Designing an antibody Fv against a Thermonema acyl carrier protein

This site on the acyl carrier protein from Thermonema posed a problem of mixed chemistry. Acidic and basic side chains lay among hydrophobic ones, beside loops with exposed backbone groups. A binder had to cover that surface while replacing the water it stripped from the polar atoms.

Target: MDEILQKLRDILSEKLGIQPSLVVPEAHLVKDLGIDSLDYIEIIMELEQVYNISIPETDSEHFRTVEDVMLYVYDKELKKTA

Starting Fv: VH: EVQLVESGGGLIQPGGSLRLSCVVSGFNIDGHQMSWIRQAPGKGLEWVSVIYSPRRIRYADSVKGRFTISRDSSQNTLYLQMNSLRAEDTAVYYCARMSGDEHAWGQGTLVTVSS VL: DIQMTQSPSPLSASVGDRVTITCQASQDILDDLNWYQQKPGKAPKLLIHDATNLQAGVPSRFSGSGSGTDFTFTISSLQPEDIATYYCQQDYSFPFTFGGGTKVEIK

Predicted starting complex, target first:
Amino acid sequence: MDEILQKLRDILSEKLGIQPSLVVPEAHLVKDLGIDSLDYIEIIMELEQVYNISIPETDSEHFRTVEDVMLYVYDKELKKTA
Amino acid sequence: EVQLVESGGGLIQPGGSLRLSCVVSGFNIDGHQMSWIRQAPGKGLEWVSVIYSPRRIRYADSVKGRFTISRDSSQNTLYLQMNSLRAEDTAVYYCARMSGDEHAWGQGTLVTVSS
Amino acid sequence: DIQMTQSPSPLSASVGDRVTITCQASQDILDDLNWYQQKPGKAPKLLIHDATNLQAGVPSRFSGSGSGTDFTFTISSLQPEDIATYYCQQDYSFPFTFGGGTKVEIK
Repeated sequence: MDEILQKLRDILSEKLGIQPSLVVPEAHLVKDLGIDSLDYIEIIMELEQVYNISIPETDSEHFRTVEDVMLYVYDKELKKTA
Repeated sequence: EVQLVESGGGLIQPGGSLRLSCVVSGFNIDGHQMSWIRQAPGKGLEWVSVIYSPRRIRYADSVKGRFTISRDSSQNTLYLQMNSLRAEDTAVYYCARMSGDEHAWGQGTLVTVSS
Repeated sequence: DIQMTQSPSPLSASVGDRVTITCQASQDILDDLNWYQQKPGKAPKLLIHDATNLQAGVPSRFSGSGSGTDFTFTISSLQPEDIATYYCQQDYSFPFTFGGGTKVEIK
């Protein structure tokens, strides 16, 4: 979980210029981080590439907080080892 | 002892410019999103702008292209540059930190745009 | 833009009354709804965030409920110091819009 959070901070900072200190699990993607629809697409693409996973729109449309993304990625990573 | 103190308000003619300042103490503005909210006399609240970082800024449509939000990290100060002012921009302007469960507001500074 | 409709406005009540203010969003905003109190000549003060979560130091007579499009703010027993204008605000999507406000007065 902490590794996923740090990776997400790196992605958001490097790709979108979001201050890493704003990226905490309870942060809302829109209101706390200022993410718009184009940013969202870029984040999803980067996560798919970094973790070698598929994130269909039907799953990603439910992401509201940083924790939502973290839990989703964590669950996908667990299923690879199951 | 979190304090946000706005200044720079005043009377200006339409088409003029003003720069508002918000001096912050008690926290570092770089670690938080910072906002400007305005309230026309006797009216409700209207969100104006937010800055998350120098590359991540949002504006209300009514001010887009005329107003610029910025900050100076070394002075812990938030700014609002207001150009091409109109009568409908007349309001008290508040500086605010509006993070999830941590909000702080200044006392406001009055901007009056009148001939 | 998401429009926020508050009612009633204005509202007159007696000390000790239960006061209820409603806020309706023009679309589903989940629980991304804040309630502010603004006293005359002062800046707004956040009372409730995420529809139901009371800010630290806010008296327990204040509460919020609802999700989706319909939200309710309640003062269980109105006190003289509660005379203020109350605003709801969505922070679901830009631009973050406020309701028109509800001015609460003592009869």

Every structure and every effect on binding described here was computed, not measured. Numbering is sequential along each chain and follows no antibody scheme.

In the starting design, the first lead, heavy-chain Y52 lay against target L22 and K31 to G34, while heavy-chain R56 and R58 met the target's acidic D36 and D39. Light-chain D32, D50 and D91 formed salt bridges with target K31.

1. With R to K at position 58 and S to A at position 99 of the heavy chain, plus Y to F at position 92 and F to Y at position 94 of the light chain, predicted binding was poorer. Heavy-chain R58 had paired with target D36 and D39 and hydrogen-bonded to the G34 backbone. The mutant could not be placed reliably on the target, so the cause remained unclear. The starting design stayed the current lead.

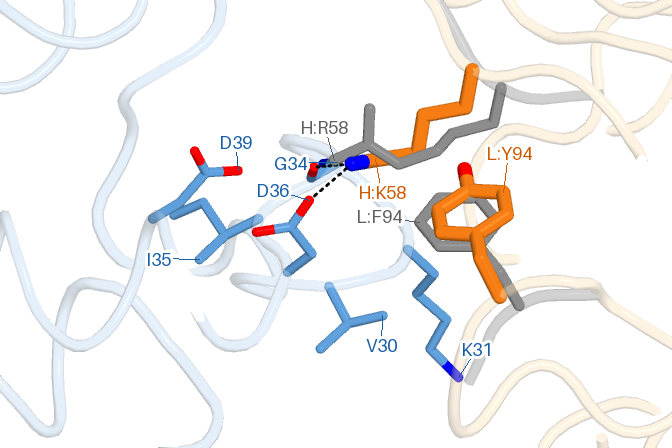
Heavy-chain R to K at position 58 and light-chain F to Y at position 94 near target G34, D36 and D39, with old side chains gray, new ones orange and target residues blue. The close-ups each come from a single predicted structure, whose polar contacts are dashed; the description keeps to bonds found in a majority of the models.

2. Given G to S at position 31, Y to F at position 52 and G to S at position 100 of the heavy chain, plus light-chain D to Y at position 31, the Fv was predicted to bind far better. Heavy-chain S100 kept glycine's backbone hydrogen bond to target D32, added one from its hydroxyl and rested against target K31. Light-chain Y31 reached target R64, where aspartate had made no lasting contact. Heavy-chain F52 still covered target D32 to G34 but gave up L22 and K31, and heavy-chain S31 stayed peripheral as its neighbour D30 gained a backbone hydrogen bond to target S21. No substitution could be credited alone, and all four entered the current lead.

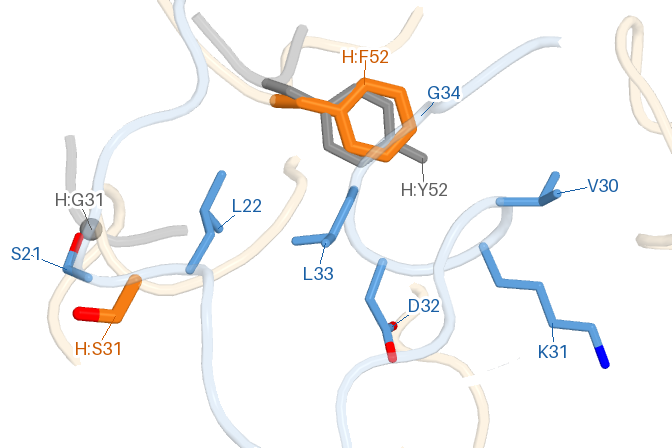
Heavy-chain Y to F at position 52 and G to S at position 31, with target S21, L22 and V30 to G34.

3. The complex bearing heavy-chain R to Y at position 56 was modelled as far looser than with the current lead. Tyrosine preserved the packing against target L16 and I18, but the salt bridge to target D39 became a hydrogen bond. Losing positive charge beside an acidic patch, or fitting a rigid ring there, may have been costly. Arginine stayed.

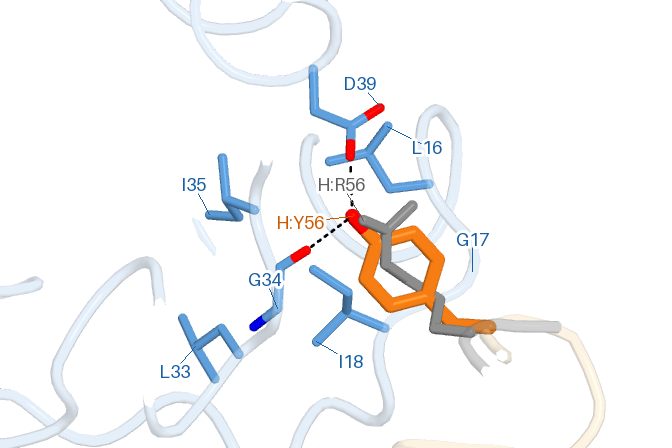
Heavy-chain R to Y at position 56, with target L16, I18 and D39.

4. With S to D at position 31, F to H at position 52 and S to G at position 100 of the heavy chain, plus light-chain F to Y at position 94, binding was expected to be far poorer. Heavy-chain G100 lacked serine's hydroxyl bond to target D32 and its packing against K31, while heavy-chain D30 released target S21. Light-chain Y94 only grazed the target. A new hydrogen bond from heavy-chain H52 to the target D32 backbone apparently could not compensate, and the mutant was dropped.

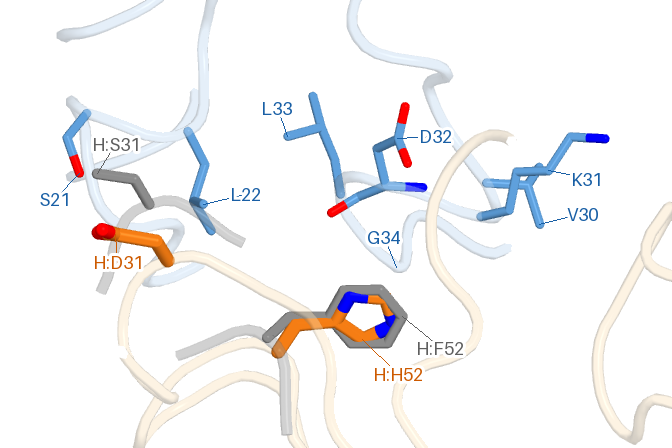
Heavy-chain F to H at position 52 and S to D at position 31, with target S21, L22 and D32.

5. Given heavy-chain F to I at position 52 and light-chain F to L at position 96, the Fv was predicted to bind worse. Heavy-chain F52 had spanned target D32, L33 and G34, whereas isoleucine reached only L33. Light-chain L96 lost a faint contact with target K31. A branched side chain probably covered this stretch less well than a flat ring, although the substitutions were not separated. Neither was kept.

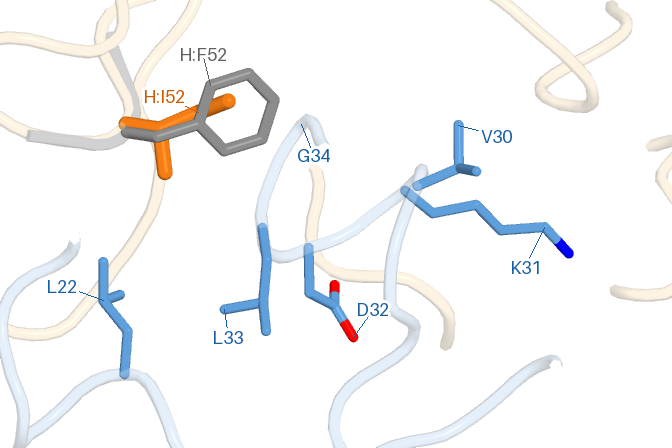
Heavy-chain F to I at position 52, with target D32, L33 and G34.

6. The complex bearing heavy-chain S to T at position 31 and S to V at position 99 was computed to be far looser. Both positions only skimmed the target before and after, yet heavy-chain D30 lost its bond to target S21, and heavy-chain S100 its packing against target K31. Threonine and valine branch close to the backbone and may have shifted their loops. Both serines stayed.

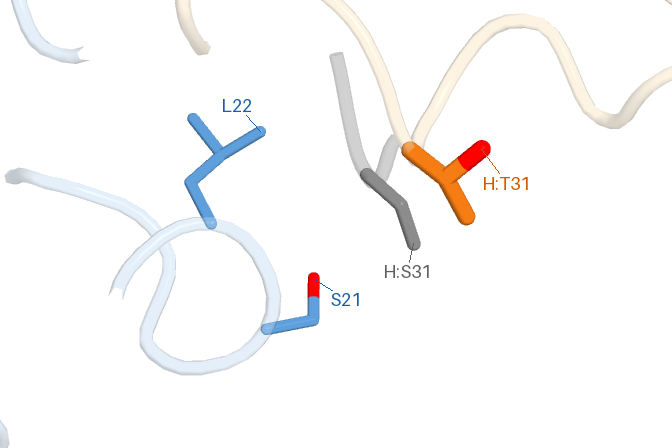
Heavy-chain S to T at position 31, with target S21 and L22.

7. With S to A at position 31, P to R at position 54 and S to G at position 100 of the heavy chain, plus light-chain Y to F at position 31, predicted binding was far poorer. In the current lead, heavy-chain P54 lay against target Q19, heavy-chain S100 held target K31 and D32, and light-chain Y31 met target R64. No trustworthy arrangement of the mutant complex emerged to show which change mattered, and none was kept.

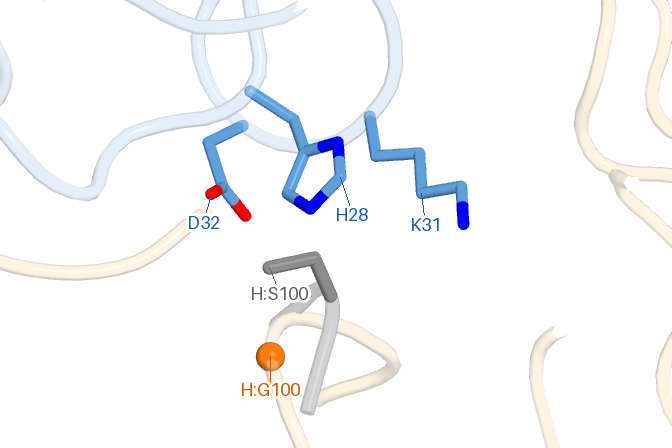
Heavy-chain S to G at position 100, with target H28, K31 and D32.

8. Given light-chain F to Y at position 94 alone, the Fv was expected to bind better. Phenylalanine had rested on target G34, whereas tyrosine hydrogen-bonded to the target K31 backbone. Heavy-chain R56 also regained a bond to the target L16 backbone. The added hydroxyl plausibly satisfied an exposed peptide group, a benefit that accompanying substitutions may have masked or prevented in mutants 1 and 4. This mutant became the current lead.

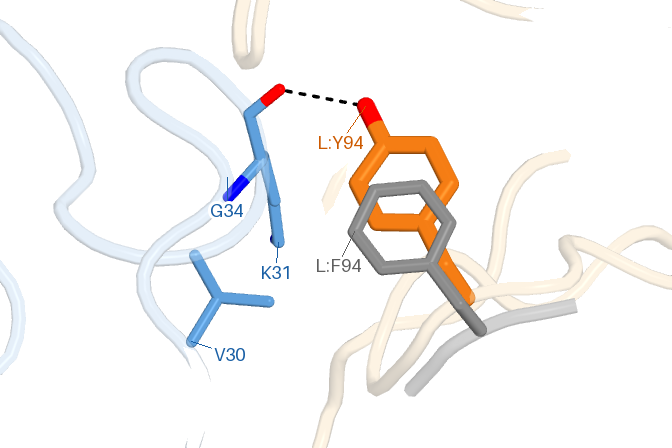
Light-chain F to Y at position 94, with target V30, K31 and G34.

9. The complex bearing heavy-chain S to G at position 100 and light-chain Y to I at position 94 was predicted to be looser. Glycine retained only its backbone bond to target D32, and isoleucine traded the bond to the target K31 backbone for packing against G34. Removing these hydroxyls probably contributed, in unknown shares. The current lead stood.

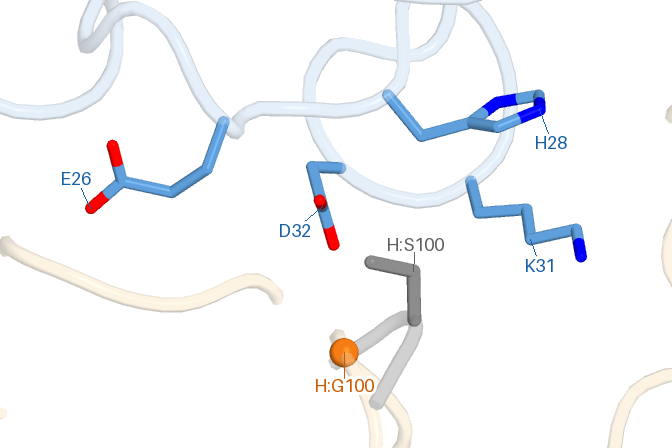
Heavy-chain S to G at position 100, with target E26, H28, K31 and D32.

10. With heavy-chain R to G at position 56, plus D to Y at position 50, Y to F at position 92 and S to M at position 93 of the light chain, modelled binding was far poorer. The substitutions removed the charges that had paired heavy-chain R56 with target D39 and light-chain D50 with target K31. That was a plausible cause, but the mutant's placement was too uncertain to confirm it. It was set aside.

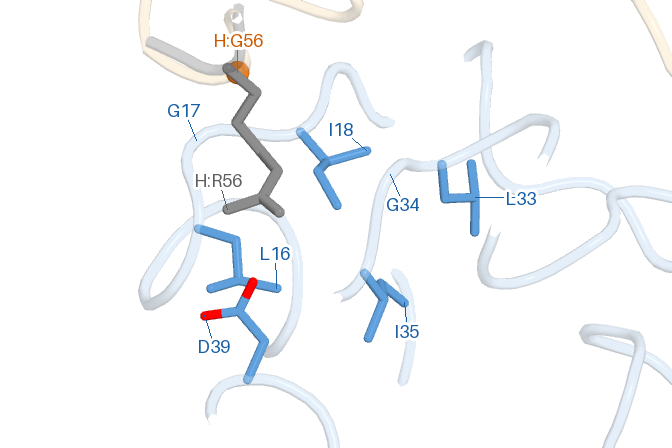
Heavy-chain R to G at position 56, with target L16, G34 and D39.

11. Given heavy-chain R to T at position 56, plus D to Q at position 32, Y to D at position 92 and Y to F at position 94 of the light chain, the Fv was predicted to bind about equally well. Heavy-chain T56 lost the salt bridge to target D39 but still bonded to the L16 backbone. Light-chain Q32 gave up salt bridges to target K31 and R64 and hydrogen-bonded to H28, while light-chain D92 took over pairing with R64. Light-chain F94 lost its hydrogen bond but lay against target V30 and G34. Gains seemingly offset losses, and the current lead remained.

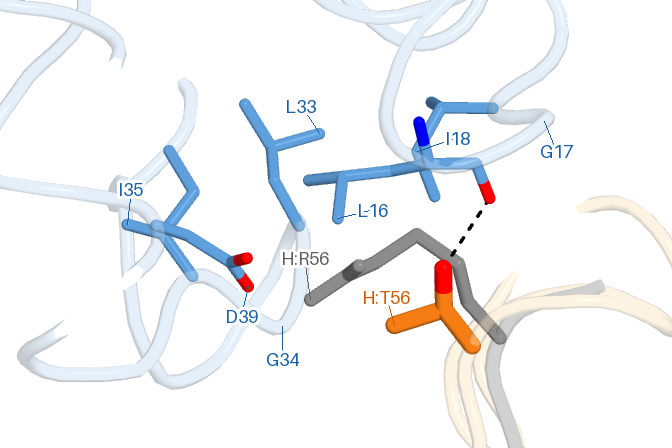
Heavy-chain R to T at position 56, with target L16, G34 and D39.

12. The complex bearing heavy-chain F to L at position 52 was computed to be far looser. Leucine touched target L22 and L33 but left D32 and G34 uncovered. This lone substitution supported the inference from mutant 5 that hydrophobicity was insufficient without the ring's broad face. Phenylalanine stayed.

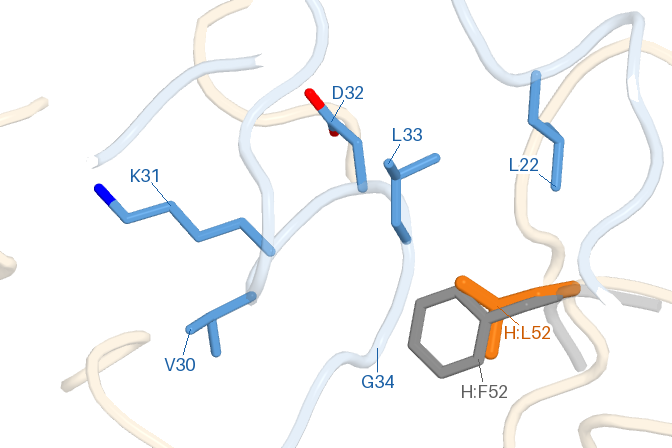
Heavy-chain F to L at position 52, with target L22 and D32 to G34.

13. With heavy-chain R to S at position 55 and M to L at position 98, binding was expected to be better. Arginine had only brushed target S13, L16 and G17, and serine brushed G17 alone. Neither residue at heavy-chain position 98 made a persistent target contact, so the contacts did not explain the gain. Both substitutions joined the current lead.

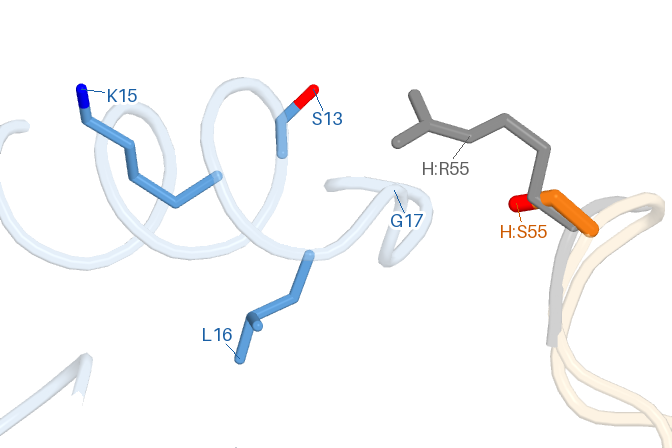
Heavy-chain R to S at position 55, with target S13, L16 and G17.

14. Given heavy-chain S to N at position 31, the Fv was predicted to bind about as well as the current lead. Asparagine hydrogen-bonded to target S21, which serine had hardly reached. An exposed hydrogen bond often merely replaces one to water, which may explain the lack of benefit. Serine was retained.

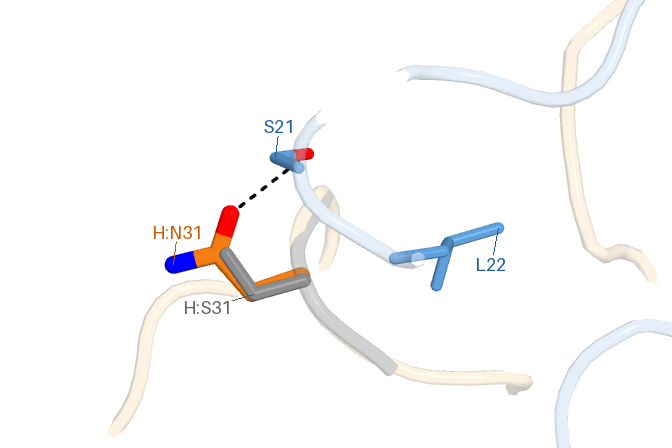
Heavy-chain S to N at position 31, with target S21 and L22.

15. The complex bearing heavy-chain D to T at position 30, S to T at position 31, P to A at position 54 and S to Y at position 55 was modelled as looser. Alanine lost proline's packing against target Q19, and heavy-chain S53 lost its bond to that residue's backbone. Contacts at the other substituted positions were unchanged, so a weakened hold on Q19 seemed the likeliest cause. The mutant was dropped.

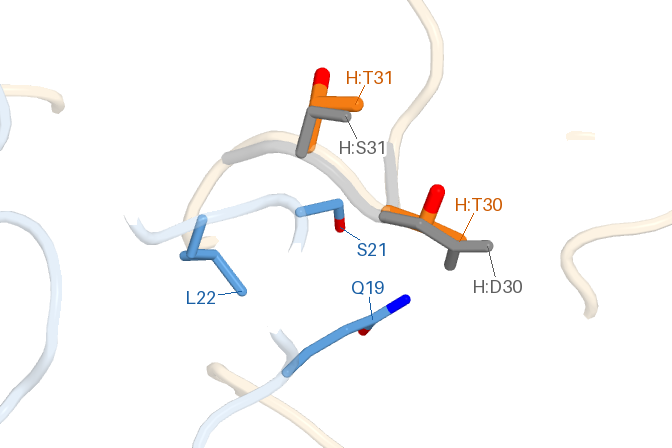
Heavy-chain D to T at position 30 and S to T at position 31, with target Q19, S21 and L22.

16. With heavy-chain S to D at position 53 and S to R at position 55, predicted binding was poorer. Aspartate preserved serine's contacts with target Q19, and arginine bonded to the target G17 backbone. However, heavy-chain R56 switched a backbone bond from target L16 to L33, and heavy-chain R58 lost its salt bridge to target D36. Local gains may have disturbed the rest of the loop, and neither substitution was kept.

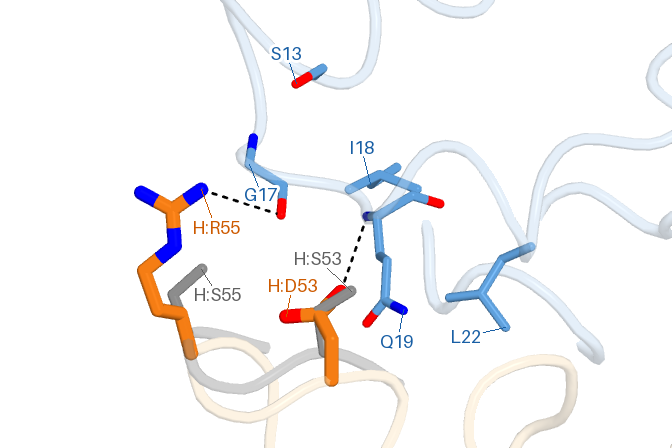
Heavy-chain S to D at position 53 and S to R at position 55, with target G17 and Q19.

The best design overall was mutant 13, which carried forward the substitutions of mutants 2 and 8. It was predicted to bind far better than the start, through a confidently modelled interface.

Final Fv: VH: EVQLVESGGGLIQPGGSLRLSCVVSGFNIDSHQMSWIRQAPGKGLEWVSVIFSPSRIRYADSVKGRFTISRDSSQNTLYLQMNSLRAEDTAVYYCARLSSDEHAWGQGTLVTVSS VL: DIQMTQSPSPLSASVGDRVTITCQASQDILYDLNWYQQKPGKAPKLLIHDATNLQAGVPSRFSGSGSGTDFTFTISSLQPEDIATYYCQQDYSYPFTFGGGTKVEIK

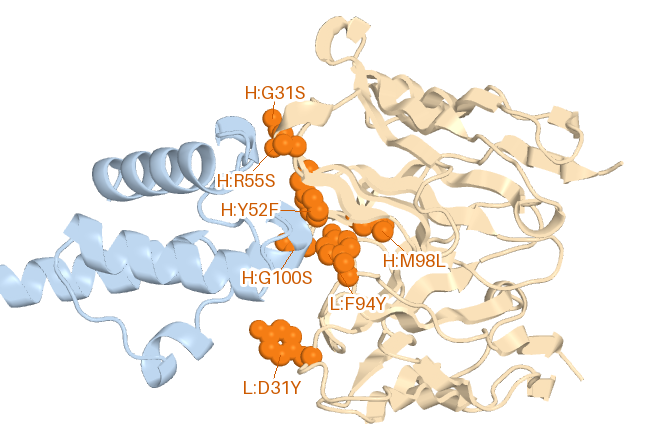
The whole final complex, with the target pale blue, the binder pale orange and side chains that differ from the start as orange spheres.

The predictions favored a binder centred on target V30 to G34. Heavy-chain position 52 was best served by phenylalanine lying across D32 to G34, and light-chain position 94 by tyrosine bonding to the K31 backbone. Serine at heavy-chain position 100, bonding to target D32, and tyrosine at light-chain position 31, meeting target R64, also appeared useful, though neither was tested alone.

Around that centre, the predictions favored complementary charges: acidic light-chain residues 32, 50 and 91 around target K31, and heavy-chain arginines 56 and 58 facing target D39 and D36. Compact residues at heavy-chain positions 53 to 55 suited the target's G17 to Q19 loop. The predictions argued against aliphatic replacements at heavy-chain 52 and tyrosine at heavy-chain 56, and more tentatively against glycine at heavy-chain 100, threonine at heavy-chain 31, and removing salt bridges without supplying new contacts in their place.